Designing a minibinder for a Desulfovibrio transcriptional regulator

The target is a winged helix-turn-helix transcriptional regulator from an unclassified Desulfovibrio.

Target sequence: MEKEQFRELKTGVVFGGRTYFCALELALELIGSKWKMMLLYHLRNGALRSSELQRRMRSISGKMFTQTARALEKEGLVAREIFPVIPPRVEYSLTPAGETAVPVIMQVGYWGKAVAAMERPEG

Starting binder sequence: SKFEELKKAFKEFLKDIKKNGPSEENFRKLLKAIKKVDIDEVTDLKDILIFSLIATTYLALYFAYKKSQ

All structures and effects on binding described here are computer predictions, not laboratory measurements.

What happens on changing the binder's leucine 31 to glycine in helix 2, with phenylalanine 51 to serine and phenylalanine 63 to leucine in helix 3? The starting design has no reliable placement on the target, so their contacts are unknown.

Result: Computed binding goes down, and the start remains the incumbent, or best design so far. Placement stays uncertain, though shedding hydrophobic bulk may hurt.

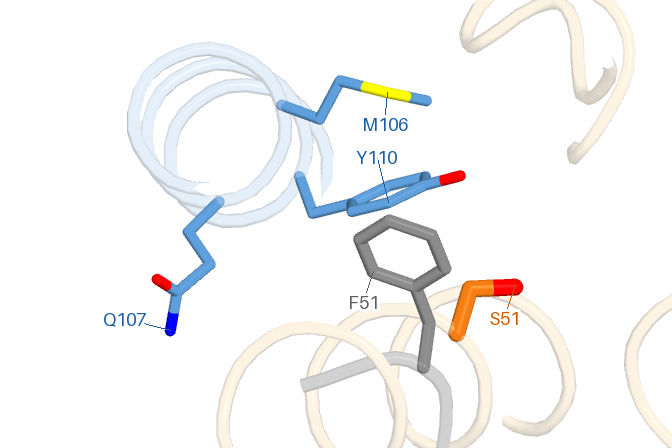
Binder phenylalanine 51 to serine, with the old side chain gray, the new one orange, and target Met106, Gln107 and Tyr110 blue. These views use one predicted model apiece and draw its polar contacts as dashes; some don't hold up in repeat predictions, and the text doesn't count them.

What about alanine 55 to tyrosine alone, in binder helix 3?

Result: The predicted effect is negative. Neither version offers trustworthy contacts, but the ring may be too large here.

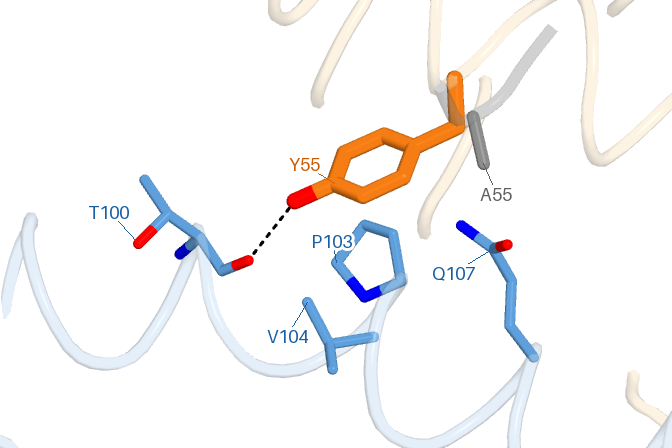
Binder alanine 55 to tyrosine, beside target Thr100, Pro103, Val104 and Gln107.

How does that helix take alanine 55 to valine with leucine 59 to asparagine?

Result: Computed binding drops, with the pose still unresolved. Both new residues generally suit helices less well, which could contribute.

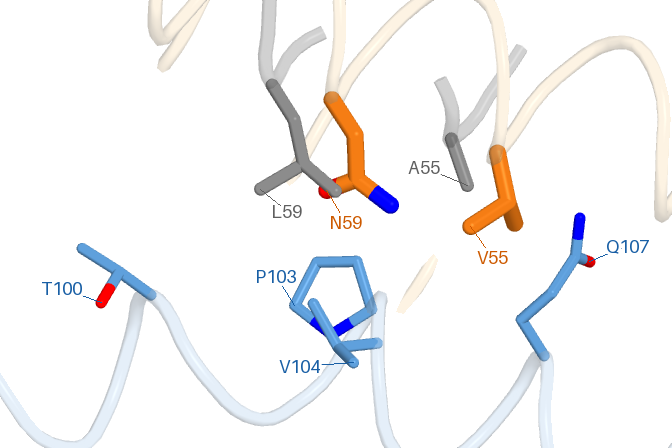
Binder alanine 55 to valine and leucine 59 to asparagine, near target Thr100, Pro103, Val104 and Gln107.

What follows from valine 37 to leucine in the binder's loop, plus serine 52 to asparagine in helix 3?

Result: Computed binding goes up, making this the incumbent, now with a defined pose. Leu37 rests against target Met106 and hydrogen-bonds through its backbone to target Arg44, while Asn52 grazes target Gln107 and Tyr110. Leucine's longer reach may help, but neither substitution is tested alone.

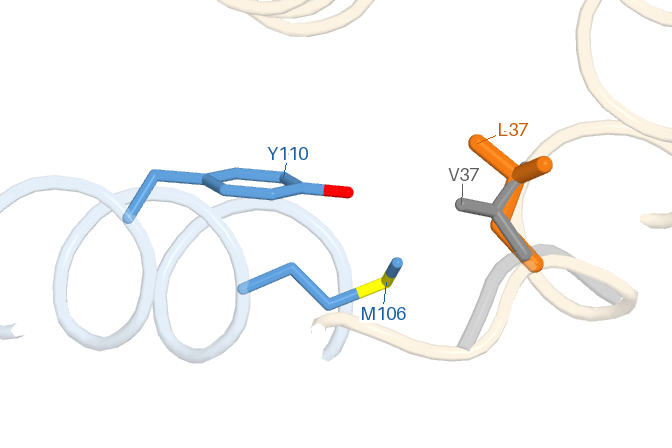
Binder valine 37 to leucine, beside target Met106 and Tyr110.

What if the binder takes isoleucine 34 to leucine in helix 2 and phenylalanine 63 to isoleucine? The old residues lie against target Pro103 and Thr100, respectively.

Result: The predicted effect is negative, and the pose becomes uncertain. Both positions remain hydrophobic, suggesting that shape matters at one or both.

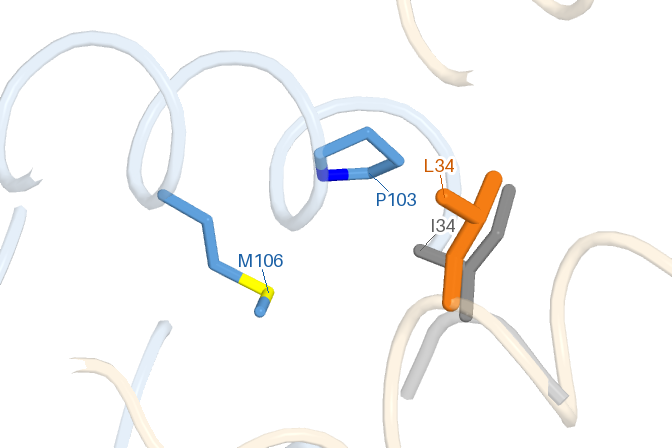
Binder isoleucine 34 to leucine, near target Pro103 and Met106.

How do lysine 35 to glutamine in binder helix 2, and aspartate 38 to glutamate and isoleucine 39 to phenylalanine in the loop, fare together? Lys35 hydrogen-bonds to target Arg44 and forms a salt bridge with target Glu99. Asp38 only skims the target. Ile39 nestles against target Tyr41, Met106 and Tyr110, its backbone bonding to Tyr41 and Lys113.

Result: Computed binding is about level, so the incumbent stays. Gln35 loses the bridge to target Glu99, while binder Arg28 gains one and Glu38 pairs with target Arg44. Phe39 adds target Gly109 but loses the Tyr41 hydrogen bond. Gains and losses may cancel.

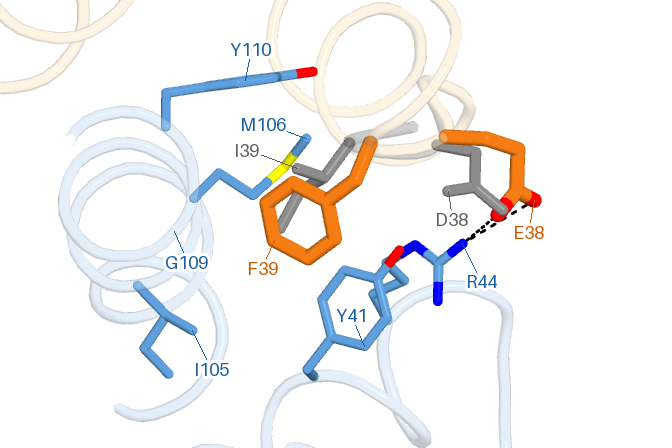
Binder isoleucine 39 to phenylalanine and aspartate 38 to glutamate, near target Tyr41, Arg44, Met106 and Tyr110.

What comes of asparagine 52 to aspartate and tyrosine 58 to serine in binder helix 3? Asn52 brushes target Gln107 and Tyr110, and Tyr58 covers target Pro103.

Result: Computed binding falls, leaving no dependable pose. Aromatic rings pack well on proline, so losing one may cost, as may the added charge.

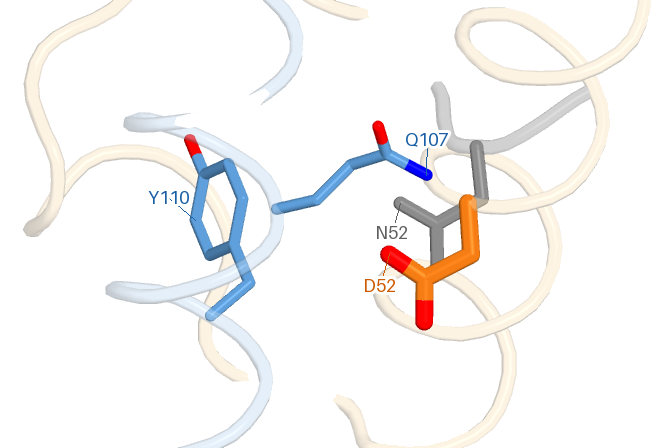
Binder asparagine 52 to aspartate, beside target Gln107 and Tyr110.

What about the binder's isoleucine 39 to valine, tyrosine 58 to phenylalanine and leucine 59 to histidine? Ile39 meets target Tyr41, Met106 and Tyr110, Tyr58 meets target Pro103, and Leu59 spans target Pro103 and Val104.

Result: The predicted effect is negative, and the binder cannot be placed reliably. A smaller residue at 39 or a more polar one at 59 may erode hydrophobic packing.

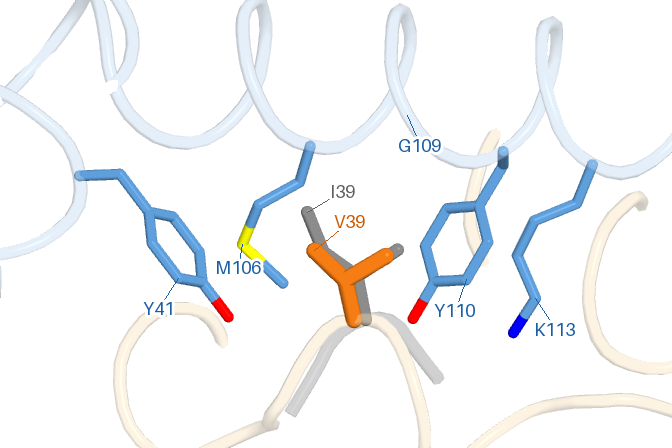
Binder isoleucine 39 to valine, near target Tyr41, Met106 and Tyr110.

What if lysine 35 to glutamine and isoleucine 39 to phenylalanine come with glutamate 41 to aspartate in the binder's loop? Lys35 engages target Arg44 and Glu99, Ile39 sits among target Tyr41, Met106 and Tyr110, and Glu41 has no lasting target contact.

Result: Computed binding rises, and all three carry forward. Gln35 keeps the bonds to target Arg44, Phe39 reaches target Gly109, and binder Asp38 gains a backbone bond to target Tyr110. The ring may fill this patch better, yet the same pair was neutral alongside Glu38, and Asp41 makes no steady contact, so the credit is unclear.

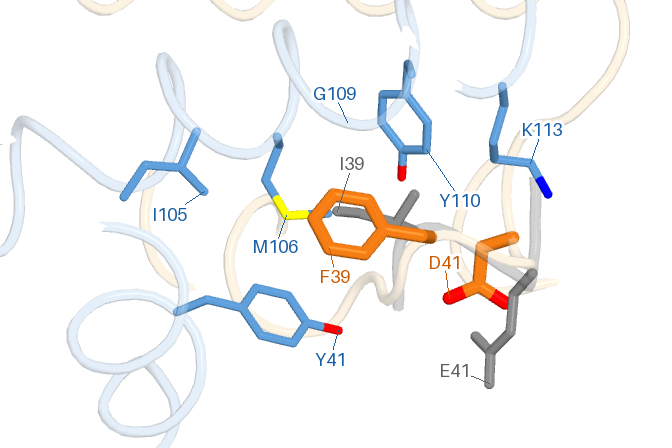
Binder isoleucine 39 to phenylalanine and glutamate 41 to aspartate, near target Tyr41, Met106, Gly109 and Tyr110.

What does leucine 59 to arginine do alone? Binder Leu59 now leans on target Thr100 and Pro103.

Result: Computed binding goes down sharply, and no clear pose survives. This largely nonpolar surface probably disfavors polar side chains, consistent with the asparagine and histidine designs.

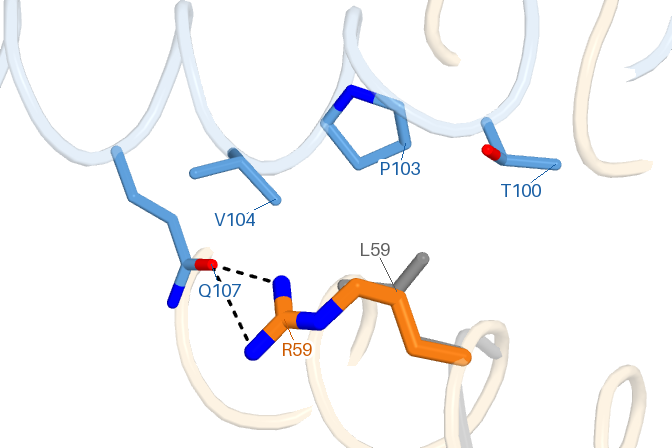
Binder leucine 59 to arginine, beside target Thr100, Pro103, Val104 and Gln107.

How about the binder's leucine 31 to methionine with tyrosine 62 to valine? Leu31 touches target Glu99 and Pro103, while Tyr62, in helix 3, touches target Thr100.

Result: The predicted effect is negative. Met31 retains only target Pro103, and Val62, probably too short, loses steady contact. Either loss could matter.

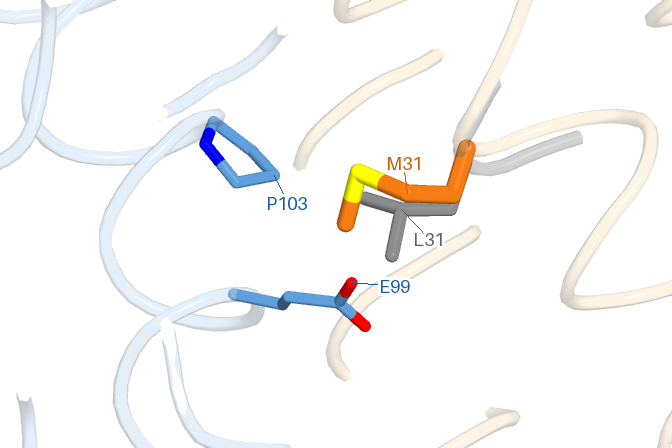
Binder leucine 31 to methionine, near target Glu99 and Pro103.

What happens with glutamine 35 to lysine, plus lysine 67 to alanine near the binder's end? Gln35 bonds to target Arg44, and Lys67 has no regular target partner.

Result: Computed binding hardly moves, and the incumbent stands. Lys35 keeps target Arg44 and regains the bridge to Glu99, which apparently adds little. Ala67 stays out of the interface.

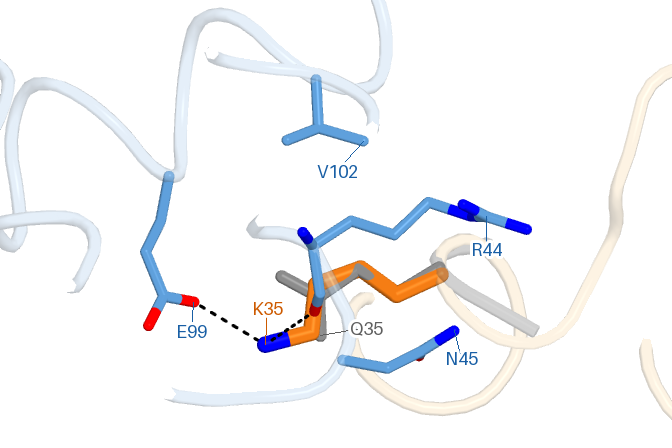
Binder glutamine 35 to lysine, beside target Arg44, Asn45, Glu99 and Val102.

What is the effect of alanine 55 to lysine? Binder Ala55 sits against target Gln107.

Result: The predicted effect is strongly negative, with no credible placement. Tyrosine, valine and lysine all appear in poorer designs, suggesting room for only a small side chain.

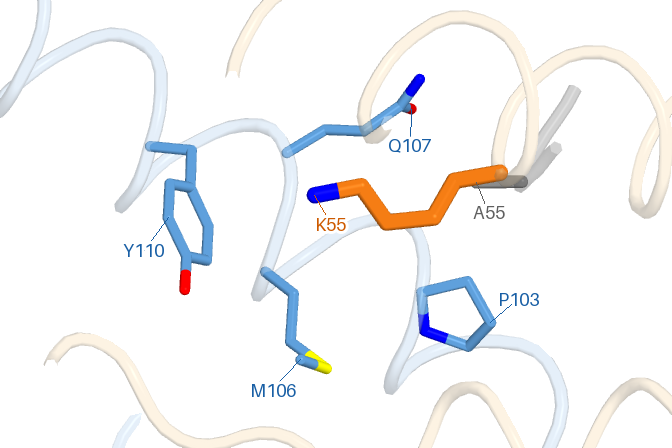
Binder alanine 55 to lysine, near target Pro103, Met106, Gln107 and Tyr110.

How do the binder's asparagine 52 to glutamine and tyrosine 58 to phenylalanine fare? Asn52 just reaches target Gln107, and Tyr58 rests on target Pro103.

Result: Computed binding is essentially unchanged, so neither is kept. Gln52 hydrogen-bonds to target Gln107, perhaps only replacing bonds to water. Phe58 still covers target Pro103, suggesting the hydroxyl is dispensable.

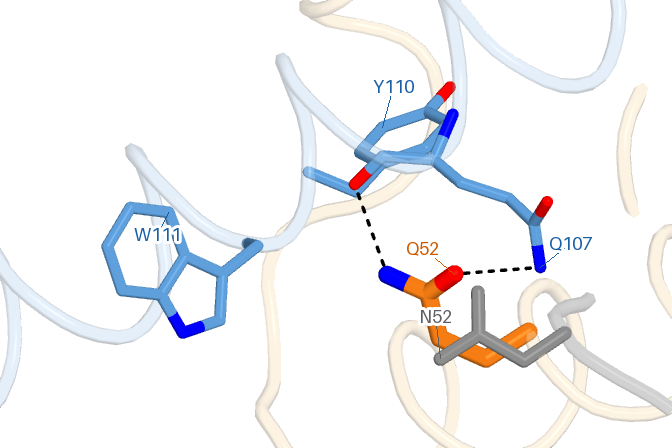
Binder asparagine 52 to glutamine, beside target Gln107, Tyr110 and Trp111.

What about the binder's phenylalanine 39 to glycine with phenylalanine 51 to leucine? Both rings press on target Met106 and Tyr110, with Phe39 also meeting target Tyr41 and Gly109, and Phe51 target Gln107.

Result: Computed binding falls steeply, and the pose is no longer defined. Removing both rings probably hollows out the interface, though their shares cannot be separated.

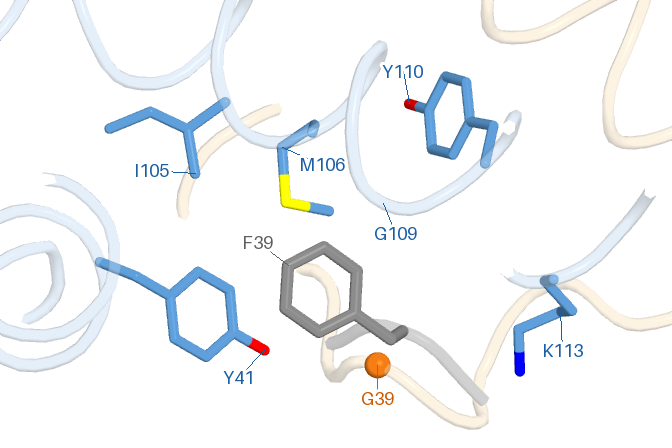
Binder phenylalanine 39 to glycine, near target Tyr41, Met106, Gly109 and Tyr110.

What does leucine 53 to lysine do in binder helix 3? Leu53 makes no persistent target contact.

Result: The predicted effect is positive, and this design becomes the incumbent. Lys53 makes none either, so contacts do not explain the gain.

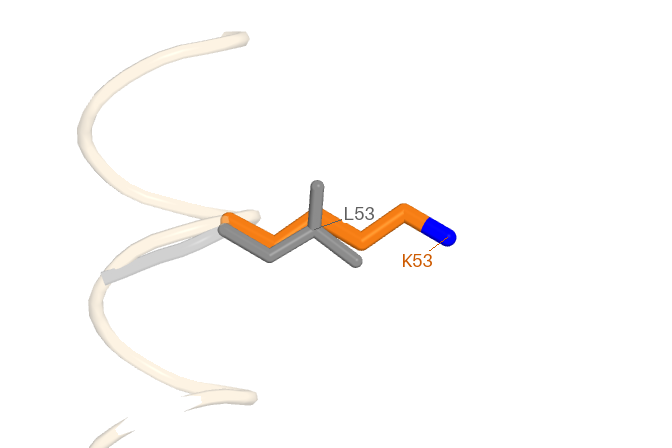
Binder leucine 53 to lysine, with no target residue close enough to draw.

What if the binder combines aspartate 38 to glutamate with leucine 49 to alanine in helix 3? Asp38's backbone bonds to target Tyr110, while Leu49 lacks a steady target partner.

Result: Computed binding goes up, and both are kept. Glu38 retains that bond, adding a hydrogen bond to target Tyr41 and a salt bridge to target Arg44. Its extra length may help, but an earlier design containing it was neutral, and Ala49 could contribute without steady contact.

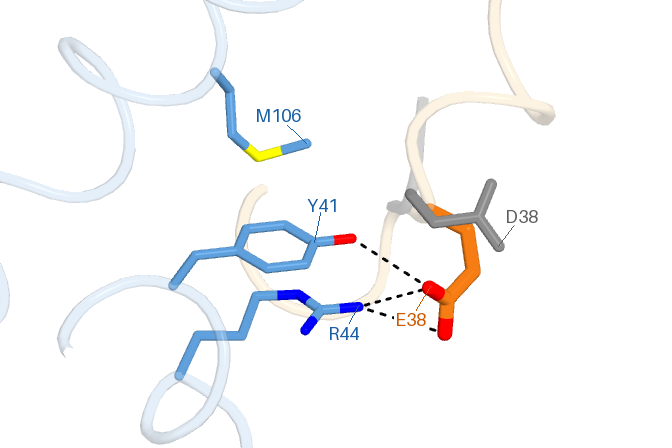
Binder aspartate 38 to glutamate, beside target Tyr41, Arg44 and Met106.

How does the binder take isoleucine 34 to tryptophan and phenylalanine 51 to tryptophan? Ile34 contacts target Pro103, and Phe51 contacts target Met106, Gln107 and Tyr110.

Result: A large negative effect is predicted, and placement becomes unreliable. One or both tryptophans may be too bulky to fit against the target helix.

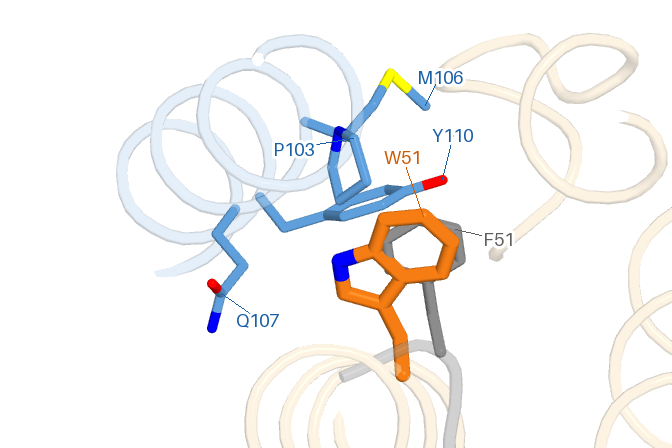
Binder phenylalanine 51 to tryptophan, near target Pro103, Met106, Gln107 and Tyr110.

What follows from leucine 31 to asparagine, with aspartate 40 to glutamate in the binder's loop? Leu31 lies against target Glu99 and Pro103, and Asp40 grazes target Lys113.

Result: Computed binding goes down. Asn31 only brushes target Glu99, binder Arg28 loses its salt bridge to that residue, and Glu40 remains marginal. Lost packing at 31 seems the likelier cause.

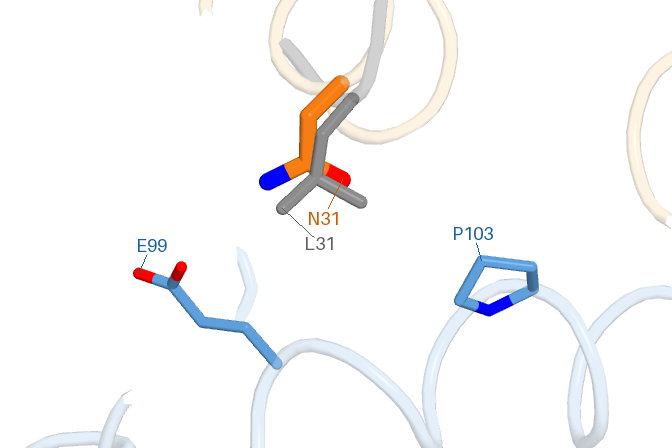
Binder leucine 31 to asparagine, beside target Glu99 and Pro103.

The best design overall carries Gln35, Leu37, Glu38, Phe39, Asp41, Ala49, Asn52 and Lys53. Its computed binding is far better than the start's, and its interface is confidently predicted.

Final binder sequence: SKFEELKKAFKEFLKDIKKNGPSEENFRKLLKAIQKLEFDDVTDLKDIAIFNKIATTYLALYFAYKKSQ

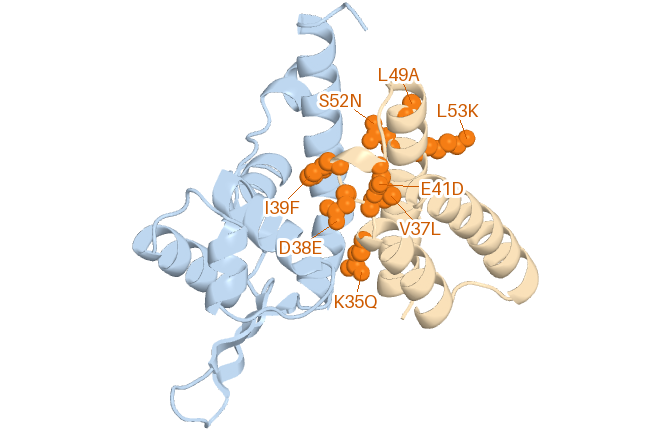
The final complex, with the target pale blue, the binder pale orange, and side chains that differ from the start as orange spheres.

What does this target want from a binder? The predictions favor fitted hydrophobic packing along the target helix running from Glu99 to Ala114. Binder Phe39 and Phe51 supply rings against target Met106 and Tyr110. Binder Leu31, Ile34, Tyr58 and Leu59 surround target Pro103, binder Tyr62 and Phe63 cover target Thr100, and a small binder Ala55 leaves room for target Gln107.

Polar contacts border this core. The binder's backbone bonds to target Arg44 at positions 35 and 37, and to target Lys113 at 39 and 42. Binder Glu38 and Arg28 complement the charges of target Arg44 and Glu99, although extra polar bonds do not always raise computed binding.

The predictions most clearly disfavor large residues at binder position 55 and arginine at 59. Combined substitutions also argue against shrinking 39, 58 or 62, making 31 polar, or reshaping 34, 51 or 63.